# Nanobody replacements against an Mrr domain protein

The target is a type IV restriction endonuclease Mrr domain-containing protein from Bacillales.

Target sequence: MNKPRQNSINFIEDRLLSHSKVESIEKIQDYYYLIKRNSGLRDIRLVLSDDYTVGIADLIQIKETYPDMNAILTVSSWNGYTKSVKIEAKKENIGVFVPRELLGALNLDQYWKYIKMDDDGEPIDFGGRSG

Starting nanobody: QVQLVETGGGLVQAGGSLRLSCAASGNTISNYDLGWFRQAPGKQRELVAAIDVFGDTHYADSVKGRFTISRDNTKGSVYLQMNSLKPEDTAVYYCAAKRFYFGDDGEAYWGRGTQVTVSS

Modelled complex:
């Protein structure tokens, strides 16, 4: 996986800590965080990536490197993911996000199911290949 | 909100250099992540180089070591210095801007593009 730069990491850490549902974060190792949430919401074990497009091969490689991870964030503004990796990860209760999706997902106990809806009730996929 | 105009494209021989400029208007660019994309005929648009609000850069593997992105927030401009040009770099080059804000749902702004043609 491509590794995020330190300024991006610092910004993500600040945004996580300022989120109303986040109680604390712990850096388990480089690019790998435990997010503890308040209100009885489950913990999230988040991998930070800077892959331009997170795909199935990336998911497999990340699972091998971080066996207990359950969420991936690809951090840069132009990054995204394939629709297939999002579907496959969800089957294992793994979330794959761009930053705005993660902020919304932090409000849900089952964060991997987060979907933003437009005004017509249609899902919006901010990160799918074009993100 | 933001209008982007690319200049500096043209015809150049392989091994030559070009400098692309992108002028932004309608808003300051200091809060924007900026990028250069390119699209060759029959190919999908691809990221060439990006520069974030902190000045950190990212390059496609095909251009690393040859291209340099930079920004001038005072002038509202972003630049792409292209050295050691190859025929494979022939494409329309687009400047792009996206507001830097974690959780921002804004869309990217795109320039109209400038043609770069590298002859062998």
């Amino acid at each position: 996986m491509n590794k995020p730069r330190q300024n991006s990491i610092n910004f993500i850490e600040d945004r996580l800590l300022s989120h109303s549902k986040v109680e604390s974060i712990e850096k388990i190792q480089d690019y790998y965080y435990l997010i503890k949430r308040n209100s009885g919401l489950r913990d999230i074990r988040l991998v930070l990536s800077d892959d331009y497009t997170v795909g199935i091969a990336d998911l497999i490689q990340i699972k091998e490197t971080y066996p207990d991870m359950n969420a991936i964030l690809t951090v840069s503004s132009w990054n995204g993911y394939t629709k297939s990796v999002k579907i496959e990860a969800k089957k294992e209760n793994i979330g794959v996000f761009v930053p705005r999706e993660l902020l919304g997902a932090l409000n849900l106990d089952q964060y991997w199911k987060y979907i933003k809806m437009d005004d017509d009730g249609e899902p919006i996929d901010f990160g799918g290949r074009s993100g | 909100q933001v209008q982007l105009v690319e200049t500096g494209g043209g015809l150049v021989q392989a091994g030559g250099s070009l400098r692309l400029s992108c002028a932004a208007s309608g808003n300051t660019i200091s809060n924007y992540d900026l990028g250069w994309f390119r699209q060759a005929p029959g190919k999908q648009r691809e990221l060439v180089a990006a520069i974030d609000v902190f000045g950190d850069t990212h390059y496609a593997d095909s251009v690393k070591g040859r291209f340099t992105i930079s920004r001038d927030n005072t002038k509202g401009s972003v630049y792409l210095q292209m050295n050691s040009l190859k025929p494979e770099d022939t494409a329309v080059y687009y400047c792009a801007a996206k507001r830097f804000y974690f959780g921002d749902d804004g869309e990217a702004y795109w320039g109209r593009g400038t043609q770069v043609t590298v002859s062998s």

The site on the target combines a largely hydrophobic helical patch (F11, I12, R15, P99, L103), the neighbouring R100, and loops carrying R5, Y52, S77 and W78. All structures and binding outcomes here are computed, not measured. Replacements always refer to the binder.

## The CDRs across the helices and loops

Round 1 makes F100->R in CDR3, where the phenylalanine rests against target F11. Relative to the start, this is predicted to make a far better binder. The arginine hydrogen-bonds to target S8, which suggests that a long side chain with a polar tip suits this edge of the patch. The variant becomes the current lead.

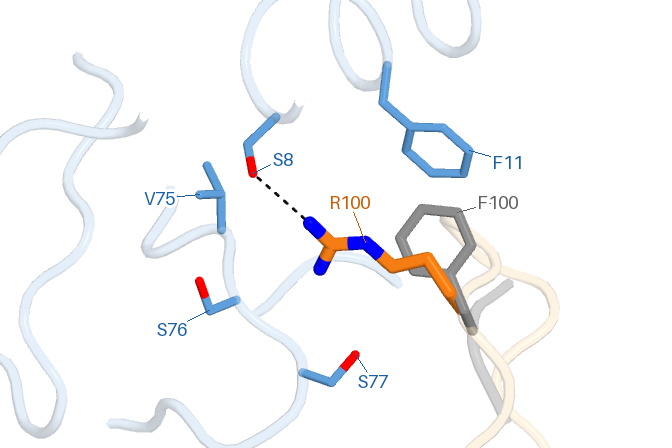
F100->R beside target S8, F11 and V75 to S77, with the old side chain gray, the new one orange and target residues blue. Throughout, dashed lines are the polar contacts of just the one model drawn; the text counts only contacts that most of the models share.

Round 2 combines D33->N, F54->M and D105->L. Binder D33 hydrogen-bonds to target S77, F54 lies against target N7, and D105 forms a salt bridge and a backbone hydrogen bond with target R100. Swapping these in leaves a much weaker predicted binder. It cannot be placed reliably on the target, and the effects of losing the charges and the ring cannot be separated.

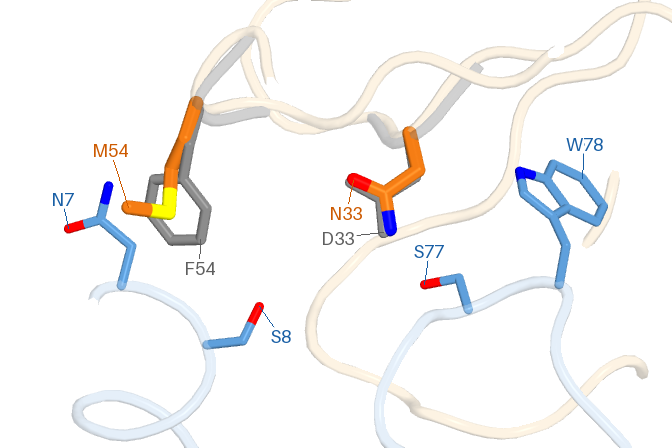
F54->M and D33->N, laid onto the earlier design's pose, near target N7, S8, S77 and W78.

Round 3 tries G103->F at a glycine that grazes target R100 and L103. The variant is expected to fall short of the current lead. The ring finds no lasting partner, so it probably adds hydrophobic bulk without burying it.

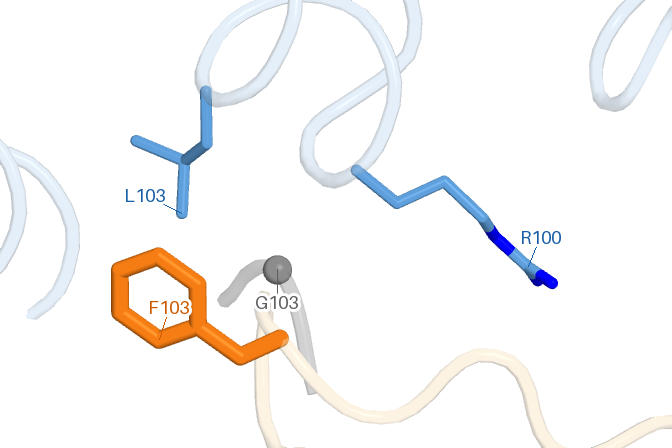
G103->F near target R100 and L103.

Round 4 makes A108->Y, where the alanine sits against target W78. The replacement is predicted to be strongly affinity-lowering. No dependable pose emerges, perhaps because tyrosine cannot fit a space that suits a methyl group.

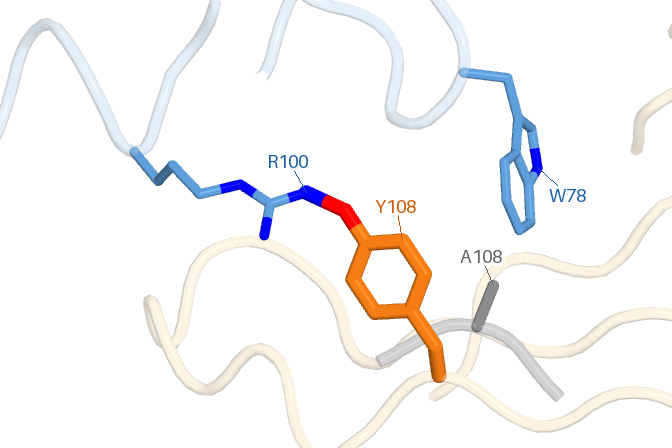
A108->Y near target W78 and R100.

## The middle of CDR3 and its surroundings

Round 5 brings L34->V, Y101->F and G103->S. The old residues make only glancing contacts: L34 with target W78, Y101 with target F11 and R15, and G103 with target R100 and L103. The variant is predicted to bind more tightly, and all three replacements enter the current lead.

Binder F101 now nestles among target F11, I12, R15, P99 and L103, while V34 stays marginal and S103 has no persistent contact. Removing the hydroxyl plausibly lets the ring settle into the hydrophobic patch, though this round does not isolate that effect.

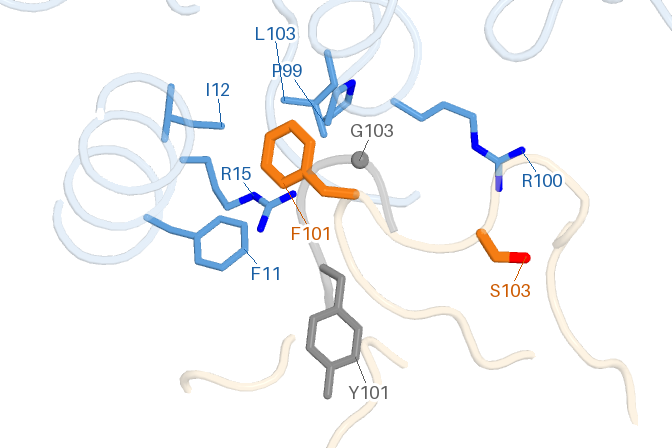
Y101->F and G103->S with target F11, I12, R15, P99, R100 and L103.

Round 6 tests R100->S, replacing the arginine that hydrogen-bonds to target S8 and leans on target F11. With serine, the modelled binder holds the target far less firmly. It only brushes target S77 and is probably too short to reach the arginine's partners.

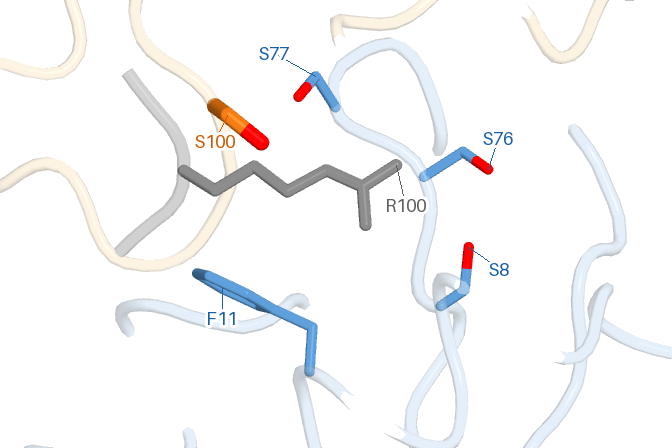
R100->S near target S8, F11, S76 and S77.

Round 7 makes G106->S at a glycine with a backbone hydrogen bond to target R100. Relative to the current lead, this gives a roughly equivalent predicted binder. The bond persists, presumably because it needs no particular side chain. The current lead keeps glycine.

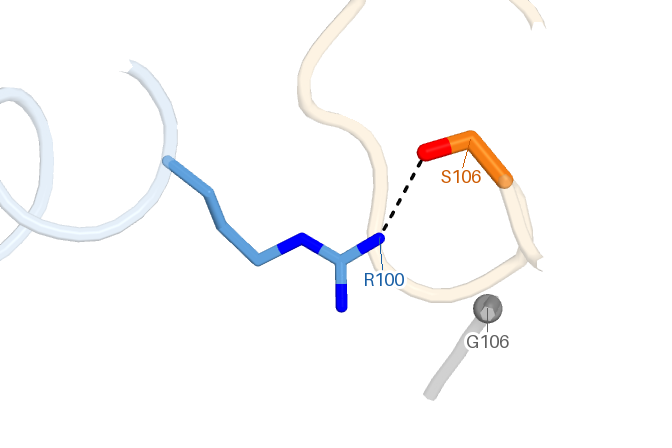
G106->S beside target R100.

Round 8 pairs G35->R with R100->N. Binder G35 lightly touches target W78, and binder R100 engages target S8 and F11. Swapping in the pair is predicted to leave a far weaker binder. Its placement is uncertain; crowding near target W78, the shorter reach of asparagine, or both could be responsible.

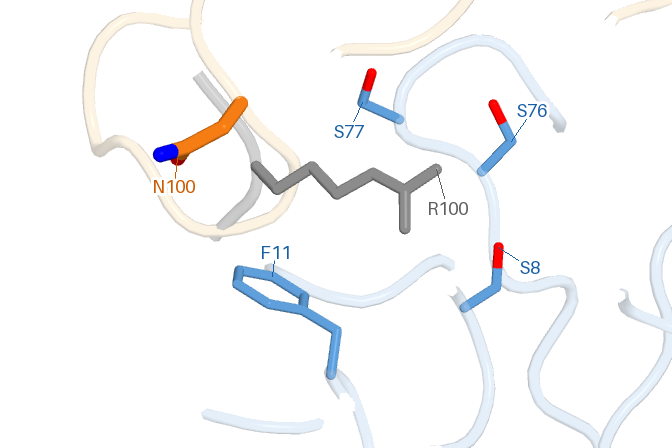
R100->N near target S8, F11, S76 and S77.

Round 9 combines A96->M and F101->L. The alanine contacts target W78, and the phenylalanine covers the helical patch. The variant is expected to fall far short of the current lead. It has no trustworthy pose. Methionine may be too large for its space, and leucine may fill the patch less well.

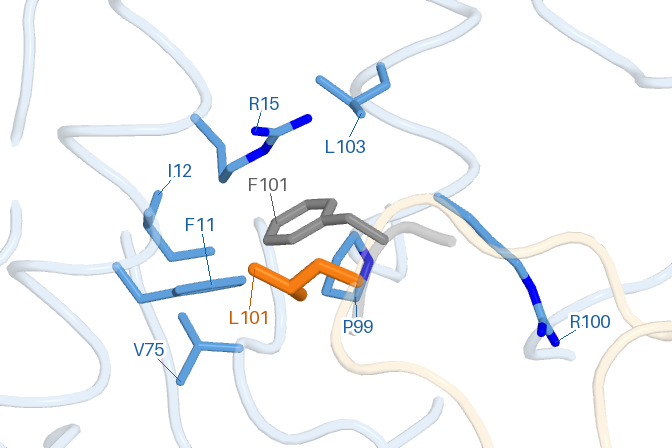
F101->L among target F11, I12, R15, V75, P99, R100 and L103.

## CDR2 and CDR3 around target W78 and F11

Round 10 introduces V53->I and E107->W. The valine has no regular target partner, and the glutamate skims target R100. The pair is predicted to be affinity-enhancing and joins the current lead.

Binder W107 lies against target S77 and W78, while I53 just reaches target F11. The surroundings rearrange: target W78 trades binder F37, A96 and K98 for A50 and D52, and binder H58 meets target Y52. The broad indole surface may drive the gain, but neither replacement is tested alone.

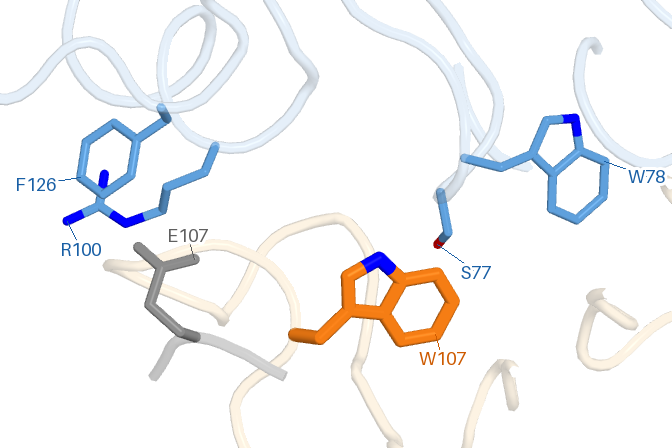
E107->W near target S77, W78, R100 and F126.

Round 11 makes H58->F, K98->L and F101->Y. Binder H58 contacts target Y52 and W78, K98 hydrogen-bonds to the backbone of target S77, and F101 occupies the helical patch. The variant is predicted to bind much less tightly.

Binder F58 keeps the same partners, and L98 touches target S77 without the hydrogen bond. Binder Y101 gains a backbone hydrogen bond to target R15 but loses target I12, P99 and L103. Binder R100 trades its bonds to target S8 and V75 for one to S77, and binder T57 releases target R5. Poorer burial of the ring and disrupted hydrogen bonding may both contribute.

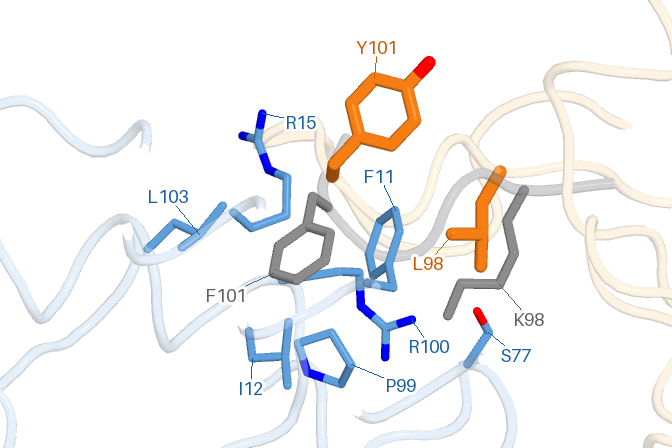
F101->Y and K98->L with target F11, I12, R15, S77, P99, R100 and L103.

Round 12 tests F54->L, where the ring rests on target N7 and F11. With leucine, the binder is expected to hold the target far less firmly. No reliable pose is available to explain this, though a flat aromatic face may suit that helix better than a branched side chain.

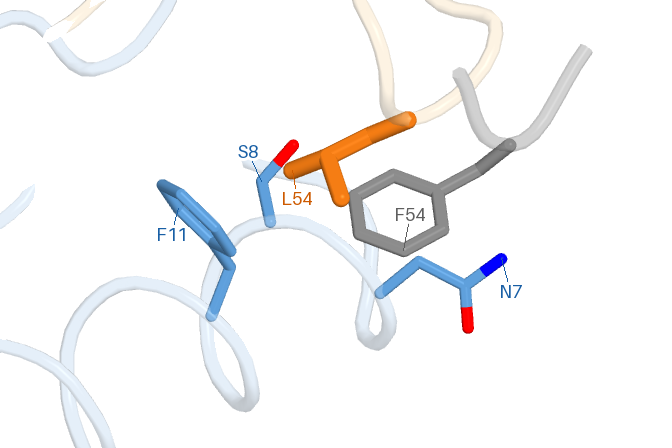
F54->L near target N7, S8 and F11.

Round 13 combines F54->Q, T57->N and F101->L. Binder F54 meets target N7 and F11, T57 makes a backbone hydrogen bond to target R5, and F101 fills the patch. Relative to the current lead, these make a poorer predicted binder.

Binder N57 keeps the backbone bond, but Q54 loses target F11, L101 loses target I12, and binder R100 lets go of target S8. Thinner hydrophobic packing probably costs more than a new hydrogen bond between binder D56 and target N7 returns.

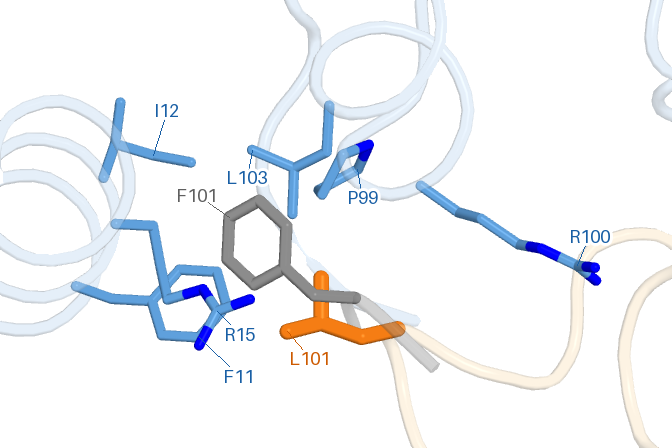
F101->L with target F11, I12, R15, P99, R100 and L103.

## CDR3 near target R100 and the C-terminal loop

Round 14 makes S103->D at a serine that sits at the fringe of target R100 and F126. Swapping in aspartate leaves a stronger predicted binder, which becomes the current lead.

The aspartate itself only grazes target R100. Elsewhere, binder R100 gains a backbone-to-backbone hydrogen bond with target R100, and binder K98 loses its bond to the backbone of target S77. The direct contact explains little; a negative charge near the target arginine or a shift in the loop may help.

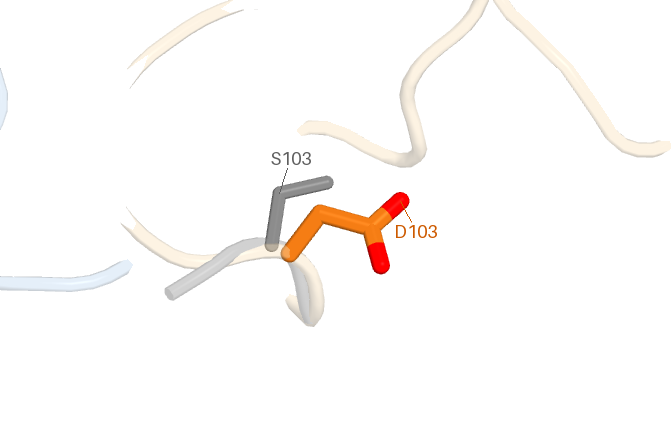
S103->D, with no target residue close enough to be drawn.

Round 15 tests F101->L alone, replacing the ring that touches target F11, I12, R15, P99 and L103. The variant is expected to fall short of the current lead. Leucine gains a backbone hydrogen bond to target R100 but misses target I12. Binder I53 also loses target F11, and W107 loses target S77. The smaller side chain apparently underfills the patch.

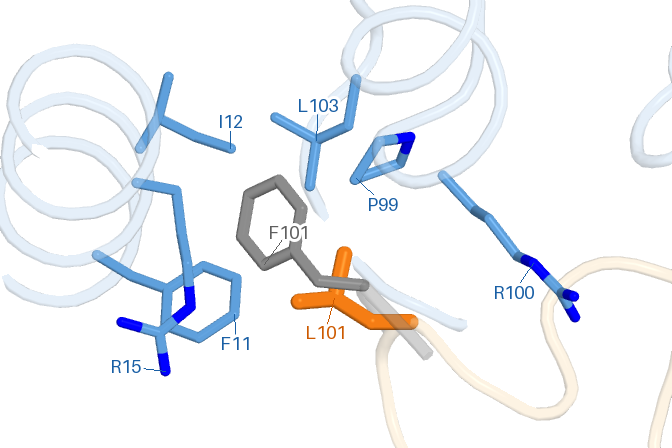
F101->L beside target F11, I12, R15, P99, R100 and L103.

Round 16 pairs T57->M with D105->S. The threonine has a backbone hydrogen bond to target R5, and the aspartate now lies against target I124. The pair is predicted to be roughly affinity-preserving and is not carried forward. Binder M57 retains the bond, while S105 has no consistent partner. A new salt bridge from binder D56 to target R5, and contact between binder D104 and target I124, may compensate.

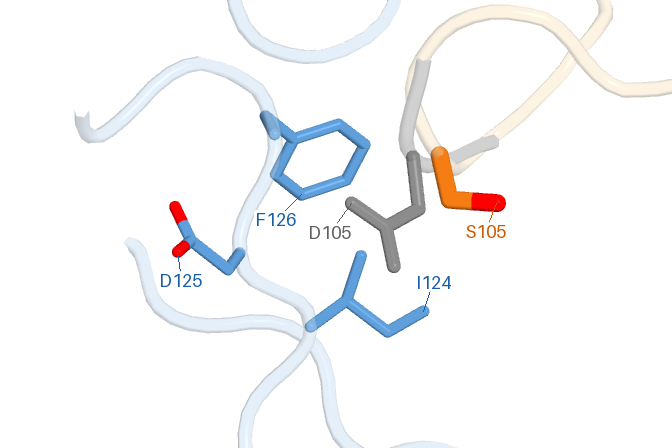
D105->S near target I124, D125 and F126.

## The whole interface

The best design is the one from round 14, carrying L34->V, V53->I, F100->R, Y101->F, G103->D (by way of serine) and E107->W. It is predicted to bind far better than the start, and its interface is modelled with confidence.

Final nanobody: QVQLVETGGGLVQAGGSLRLSCAASGNTISNYDVGWFRQAPGKQRELVAAIDIFGDTHYADSVKGRFTISRDNTKGSVYLQMNSLKPEDTAVYYCAAKRRFFDDDGWAYWGRGTQVTVSS

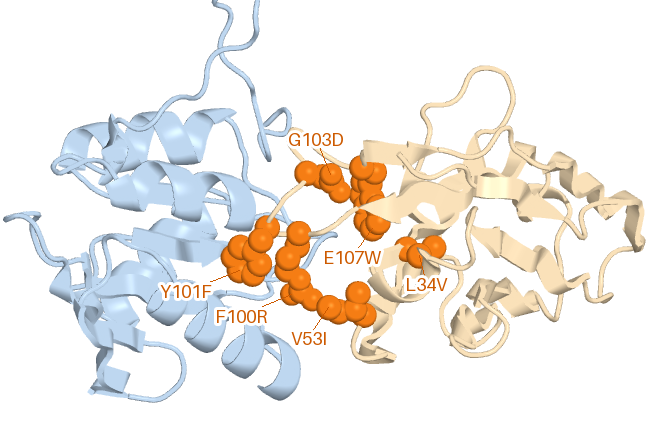
The final complex, with the target pale blue, the binder pale orange and side chains that differ from the start as orange spheres.

On the target's helices, the predictions favor phenylalanine at binder position 101 to fill the hydrophobic patch, and another at 54 against target N7 and F11. They favor arginine at binder position 100, long enough to lie along target F11 and hydrogen-bond to target S8 and the V75 backbone.

Around target S77 and W78, the favored design pairs binder W107 with D33, H58 and K98, although none of these is tested alone. It also has an acidic CDR3 stretch, with binder D103 near target R100 and binder D104 forming salt bridges to target R100 and K116. Binder positions 57 and 106, which bond through the backbone when tested, appear more tolerant.

The predictions argue against short side chains at binder position 100, leucine at 54 or 101, and bulky aromatics at 103 or 108. Tyrosine at 101 and large residues at 35 or 96 also look unfavorable, but that evidence comes only from combined replacements.